A leucine at the start of a short helix marks this site on an Asp23/Gls24 family envelope stress response protein from Actinomycetes. Around it lie a strand, a run of acidic residues and a cluster of basic ones. The starting binder was a helical minibinder of 80 residues. All structures and binding effects described here were computed, and none was measured.

Target sequence: MSTPDAVAIERAVRAVPGVGAMHAGPHGTASSFTADGRIWGVRIAPDAIDIHVTSYPGLDLQALGKAVRAAVLAVAGDYAGKVRVHIEDLVEPDDLASDAGQPSPGRTS

Starting binder sequence: SEEEKKRKYNRVLQIMLRGMRKVRKILRKTGGKDKKARKLFKKLSKQVQKLQKLMEEDDFDFDEEEMEEIFFGFMMDMAN

Structure prediction before any mutation:
């Protein structure tokens, strides 16, 4: 069986309106390894794909989670497992001042 | 109603995430040396994970009391 493409998944997730950034999870361990390096916030297993993100504040977080789930399924091919979305943090003004302390896929998104 | 459960979920999750942010700020300021804050962060993280597991139900078919119980536990942990 083939593993879904973590790069395509990350790209699809980042494109969902309201997603701030990928997140390393509460323990700093949520990632996938690819030929181009580590993809944060995407963990792929036979039974589930776990997505970890931040959200802008004040949004409908339930709707955001569903939109992320749908975006993942649209690029996951014939993946039969669950897609679980974890909103780990809210983007706040002082996070934009580079005081977040969490891993990030890039310096700016 | 289902829409009211969605609104409550959204409000509760945002409150909990803001609480987690406050504890994370303490950990940053103390370089992780505040044992009480580290233990609190672990407890709070578990409660947030429990809440978000309710989202794994495709039909949003969870008991409102489960959400309230998780939130109460979170608030009790924050108070300690």
């Amino acid at each position: 069986m083939s593993t879904p493409d973590a790069v395509a998944i990350e790209r699809a997730v980042r494109a969902v309106p309201g997603v701030g950034a990928m997140h390393a999870g509460p323990h700093g361990t949520a990632s996938s390894f690819t030929a181009d390096g580590r993809i944060w916030g995407v963990r792929i297993a036979p039974d589930a794909i776990d997505i970890h993100v931040t959200s802008y504040p004040g949004l409908d977080l339930q709707a955001l989670g569903k939109a992320v789930r749908a975006a993942v399924l649209a690029v996951a091919g014939d993946y039969a497992g669950k897609v679980r979305v974890h909103i780990e943090d809210l983007v706040e003004p002082d996070d934009l001042a580079s005081d977040a302390g969490q891993p990030s896929p890039g310096r700016t998104s | 109603s289902e829409e009211e459960k969605k609104r409550k979920y959204n409000r509760v999750l945002q409150i909990m995430l803001r609480g987690m942010r406050k504890v994370r700020k303490i950990l940053r300021k103390t370089g992780g040396k505040d044992k009480k804050a580290r233990k609190l962060f672990k407890k709070l993280s578990k409660q947030v994970q429990k809440l978000q597991k309710l989202m794994e139900e495709d039909d949003f078919d969870f008991d409102e009391e489960e959400m309230e119980e998780i939130f109460f536990g979170f608030m009790m942990d924050m108070a300690n």

In the starting model, helix 1 of the binder supplied most of the interface. Its N10, L13 and Q14 surrounded target L61, its L17 lay against target E88 and L90, and its R18, R21, R24 and K25 paired with the target's acidic stretch from D89 to D95. On helix 2, binder Q52 hydrogen-bonded to the backbone of target I87. Mutations below always refer to the binder.

## Round 1

R24→K made no appreciable difference to predicted binding. Like the arginine, the lysine on helix 1 formed a salt bridge with target D89, and it added a hydrogen bond to the backbone of target E88. The neighbouring bridge from binder K25 to target D94 was lost. Either positive side chain apparently suited this acidic patch, and the starting design remained the current lead.

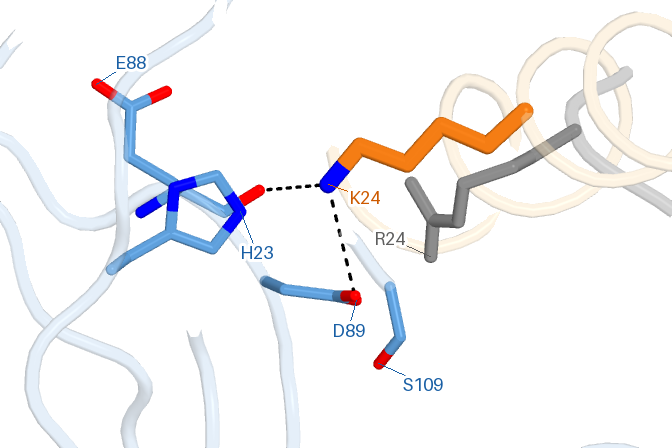
R24→K near target H23, E88, D89 and S109, with the old side chain in gray, the new one in orange and target residues in blue. Each close-up shows one of several predicted models, with close polar atoms joined by dashes; only those that persist from model to model count as bonds in the text.

## Round 2

The E2→L/V12→I mutant looked about as good as the current lead in the predictions. Neither helix 1 position contacted the target steadily before or after, and the bridge from binder K25 to target D94 again disappeared. Removing a charge and slightly enlarging a branched side chain brought no evident benefit, so the pair was not kept.

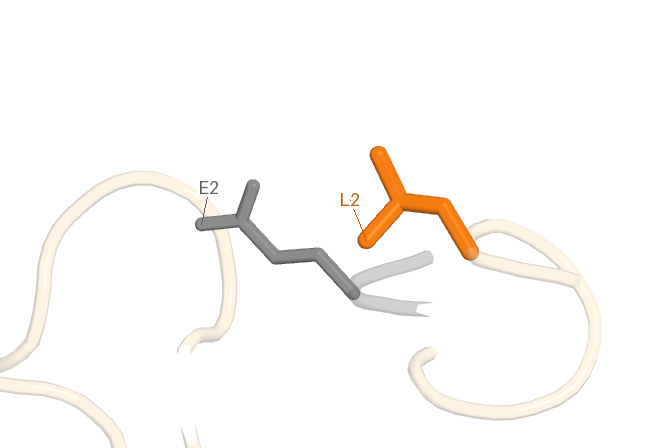
E2→L, with no target residue close enough to be drawn.

## Round 3

The predicted consequence of V12→Y was greatly strengthened binding. Neither valine nor tyrosine made steady contact with the target. Elsewhere, binder D58 came to rest against target K66, while binder Q14 lost touch with target L90.

These small shifts did not explain so large a gain. The aromatic ring may have steadied helix 1 within the binder in a way that the smaller isoleucine could not, although this is only an inference. The mutant became the current lead.

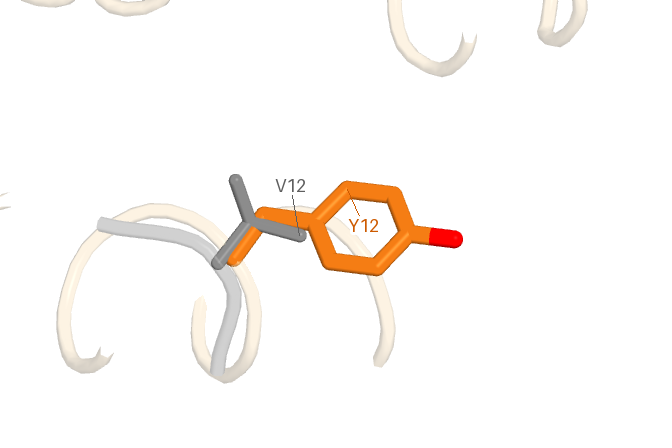
V12→Y, with no target residue near enough to appear.

## Round 4

K6→M/L17→F/R24→G made predicted binding far weaker, and the mutant could not be placed on the target with confidence. All three helix 1 positions had been engaged in the current lead. K6 paired with target D60 and leaned on Q62, L17 lay against target I87, E88 and L90, and R24 bonded to target D89 and the E88 backbone.

Methionine and glycine cannot form those salt bridges, glycine tends to loosen a helix, and phenylalanine may have been too bulky for the leucine's place. The individual effects could not be separated, and the mutant was discarded.

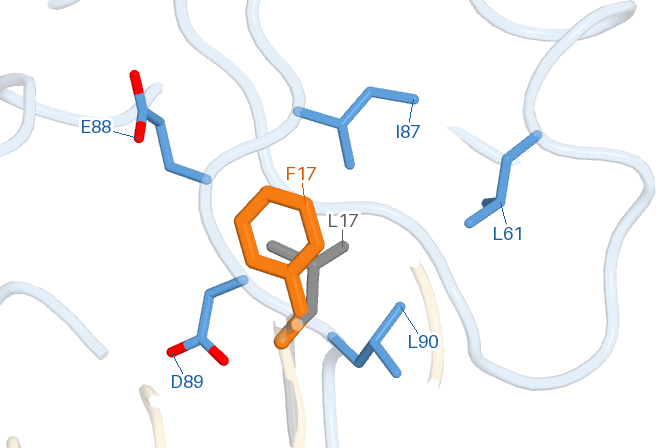
L17→F near target L61, I87, E88, D89 and L90, with the variant laid onto the earlier design's pose.

## Round 5

The R18→K/Q52→R mutant looked like a large step backward in the modelling, which gave it no reliable bound position. Binder R18 had rested on target L90 and paired with E92, while binder Q52 had lain against target H86 and I87 and bonded to the I87 backbone.

Lysine retains the charge but lacks arginine's broad, flat tip. At position 52, a long charged side chain may have fitted poorly where a neutral amide had met the strand. Either could have been responsible, and neither was kept.

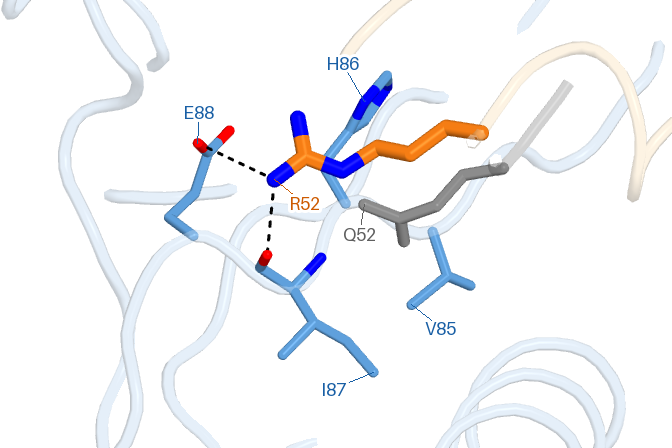
Q52→R beside target V85, H86, I87 and E88.

## Round 6

The computed consequence of K42→R/E56→K/E57→Q was weakened binding. Position 42, on helix 2, stayed clear of the target. In the following loop, K56 lay against target R84 as the glutamate had, while Q57 lost the marginal contact that E57 had made with target R69 and K82.

Because this part of the target is basic, removing two negative charges and adding a positive one plausibly made the loop less complementary. The current lead was unchanged.

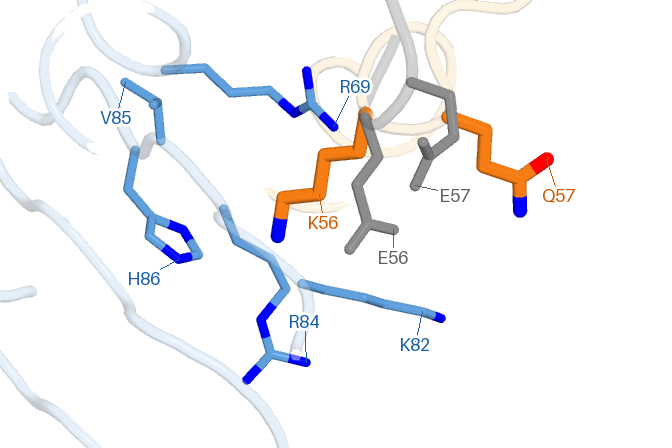
E56→K/E57→Q near target R69, K82, R84, V85 and H86.

## Round 7

L13→I/F41→N made modelled binding much weaker. Isoleucine on helix 1 still touched target L61, but asparagine on helix 2 only grazed target P26, against which the phenylalanine had packed. Binder Q14 gained contacts with target G58 and L90, whereas binder N10 lost target L61, R24 its bridge to target D89, and Q52 its contact with target H86.

A small polar residue replaces an aromatic ring poorly against proline, and isoleucine's branching near the backbone may have altered the fit at L61. The pair was dropped, with the responsible mutation unresolved.

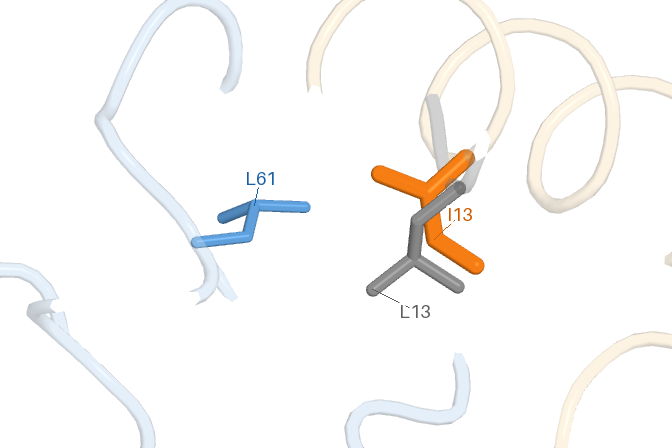
L13→I beside target L61.

## Round 8

The L13→E/F41→Y mutant also looked far poorer than the current lead in the predictions. Glutamate still reached target L61, though it put a charge beside a hydrophobic side chain, and tyrosine scarcely met target P26. Binder K6 and N10 lost their bonds to target D60, and binder Y9 left target Q62. New contacts from binder N10 and Q14 to the target's G58 and L59 backbone and to L90 evidently did not compensate.

Together with the previous round, this suggested that the shapes of L13, F41 or both mattered, since even an aromatic replacement largely lost P26. The mutant was not kept.

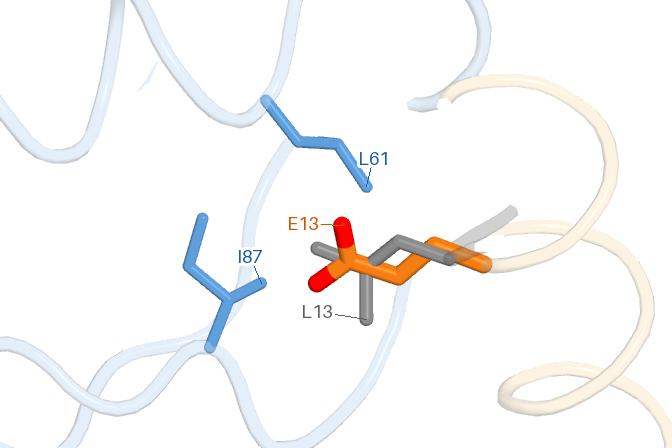
L13→E near target L61 and I87.

## Round 9

The predicted consequence of K5→L was weaker binding. Position 5, early in helix 1, had no steady target contact in either form, yet binder D58 lost both its packing on target K66 and its salt bridge with R69. The effect was presumably indirect, perhaps because a hydrophobic residue changed how the binder's helices sat together. Lysine was retained.

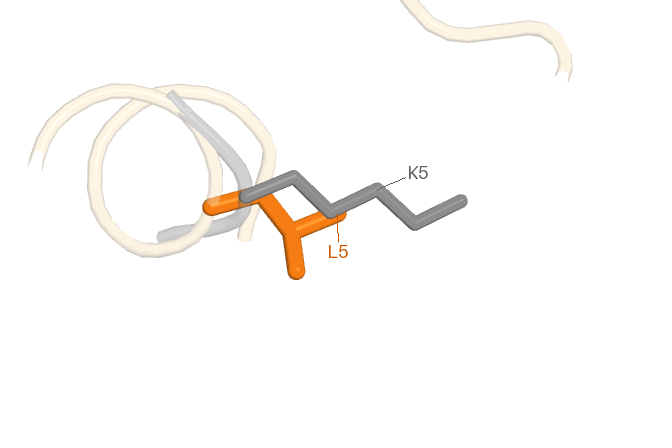
K5→L, with no target residue within drawing range.

## Round 10

Q14→H/K50→R made predicted binding stronger. On helix 1, Q14 had bonded to the backbone of target L59 and touched L61. Histidine bonded to the backbone of target G58 instead and packed against G58, L61 and L90, although binder N10 lost its packing on L61. Position 50, on helix 2, made no steady contact before or after.

A ring that can hydrogen-bond while lying against leucines seemed well suited to this spot, but histidine was not tested alone. Both mutations entered the current lead.

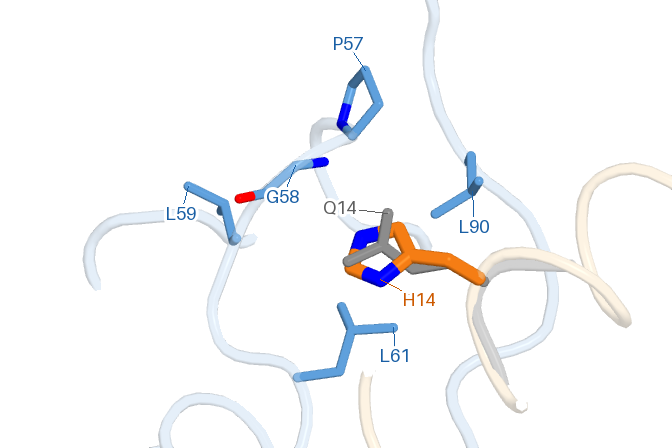
Q14→H among target P57, G58, L59, L61 and L90.

## Round 11

The M20→L/E69→K/D77→A mutant looked like an improvement in the modelling. L20, on helix 1, brushed target E88, whereas methionine had made no steady contact. Binder positions 69 and 77, on helix 3, remained off the interface, and binder R24 gained packing against target D89 and S109.

Leucine may have helped seat helix 1, and the loss of two acidic residues may have eased repulsion from the target's acidic stretch. No single mutation could be credited, and all three were carried into the current lead.

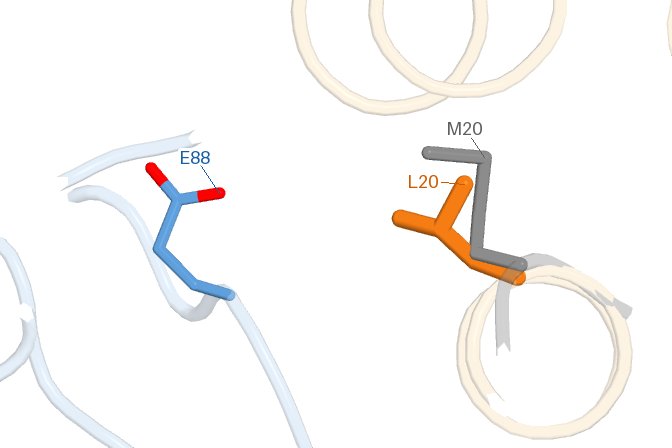
M20→L beside target E88.

## Round 12

The computed consequence of K5→L, now on the updated lead, was again weakened binding. The residue still had no steady target contact. Binder R24 lost target S109, and binder E56 lost its backbone hydrogen bond to target R69 and its salt bridge with K82. As before, the acidic loop loosened for no direct reason, and the mutation was rejected.

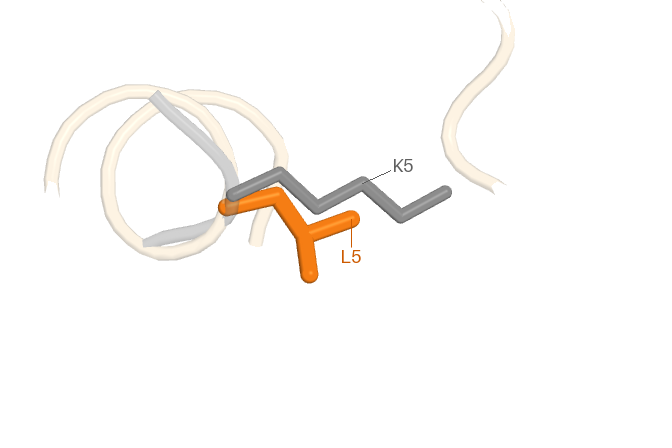
K5→L, with no target residue close enough to show.

## Round 13

K5→L/Q49→E made modelled binding weaker. Position 5 stayed off the interface, and glutamate on helix 2 gave up the slight contact that Q49 had made with target P26. Binder E56 lost its bonds to target R69 and K82, and binder D58 left target K66. Since K5→L alone was already unfavorable, no separate penalty could be assigned to Q49→E. Neither was kept.

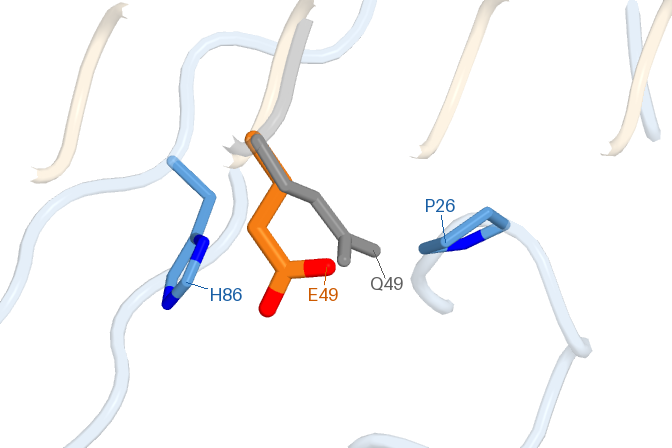
Q49→E near target P26 and H86.

## Round 14

The D61→E mutant looked like a step backward in the predictions. This binder loop residue made no steady target contact in either form, and its charge was unchanged. Nevertheless, binder R24 lost target S109, E56 its backbone bond to target R69, and D58 its packing on target K66. The shorter aspartate may have held the loop's shape better, and it was retained.

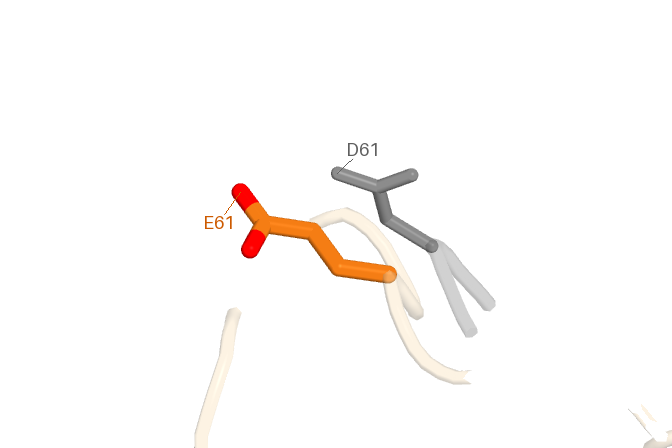
D61→E, with no target residue near enough to be drawn.

## Round 15

The predicted consequence of K5→L/G31→K was weakened binding. Neither position 5 nor position 31, in the loop after helix 1, contacted the target steadily before or after. Binder K6 lost its bridge to target D60, and binder E56 again lost its bonds to target R69 and K82. Replacing glycine can strain a turn, but K5→L could have accounted for the result alone. The current lead stood.

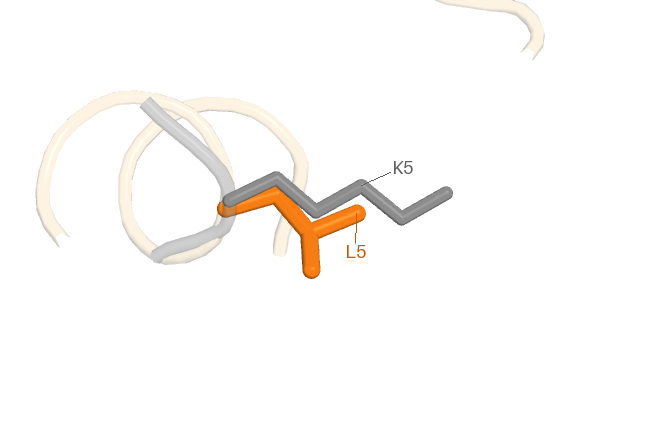
K5→L, with no neighbouring target residue to display.

## Round 16

M67→F made predicted binding far weaker. Neither side chain on helix 3 made steady target contact, but the interface shifted around target Q62. Binder K6 and Y9 stopped packing on it, and binder N10 lost its bond to the Q62 backbone. Binder H14 gained target P57, and the backbone of binder M55 gained a bond to Q62.

The rigid ring may have disturbed packing within the binder and displaced the start of helix 1. The mutation was discarded.

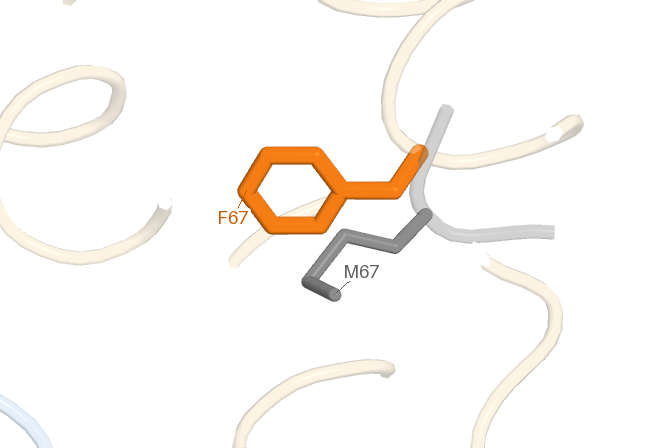
M67→F, with no target residue close enough to be included.

## The resulting design

The best design was that of round 11, carrying V12→Y/Q14→H/M20→L/K50→R/E69→K/D77→A. Its interface was modelled with confidence, and its predicted binding was far stronger than that of the starting binder.

Final binder sequence: SEEEKKRKYNRYLHIMLRGLRKVRKILRKTGGKDKKARKLFKKLSKQVQRLQKLMEEDDFDFDEEEMEKIFFGFMMAMAN

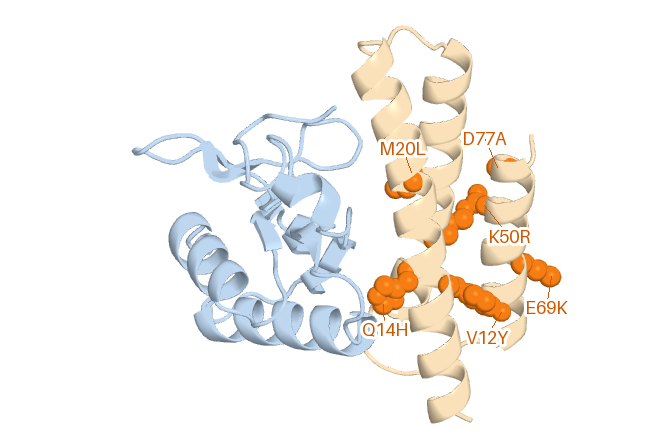
The whole final complex, with the target in pale blue, the binder in pale orange and side chains that differ from the start as orange spheres.

## What the predictions favored

At the centre, the predictions favored a helix presenting leucines at binder positions 13 and 17 to target L61, I87 and L90, with a ring capable of hydrogen bonding, histidine, at 14. Binder K6, Y9 and N10 supplied charge, packing and hydrogen bonds around target D60 and Q62. On helix 2, F41 covered target P26 and the neutral amide of Q52 met the I87 backbone.

On the flanks, the favored design matched opposite charges. Binder R21, R24 and K25 paired with target D89, D94 and D95, and lysine was tolerated at 24 in the starting design. Binder R18 rested on target L90. The acidic loop of binder E56, E57 and D58 faced target K66, R69, K82 and R84.

The predictions disfavored making that loop more positive, as well as the combinations that altered L13 and F41, R18 and Q52, or K6, L17 and R24. Positions without steady target contact also mattered: tyrosine was strongly favored at binder position 12, whereas leucine at 5, glutamate at 61 and especially phenylalanine at 67 were best avoided.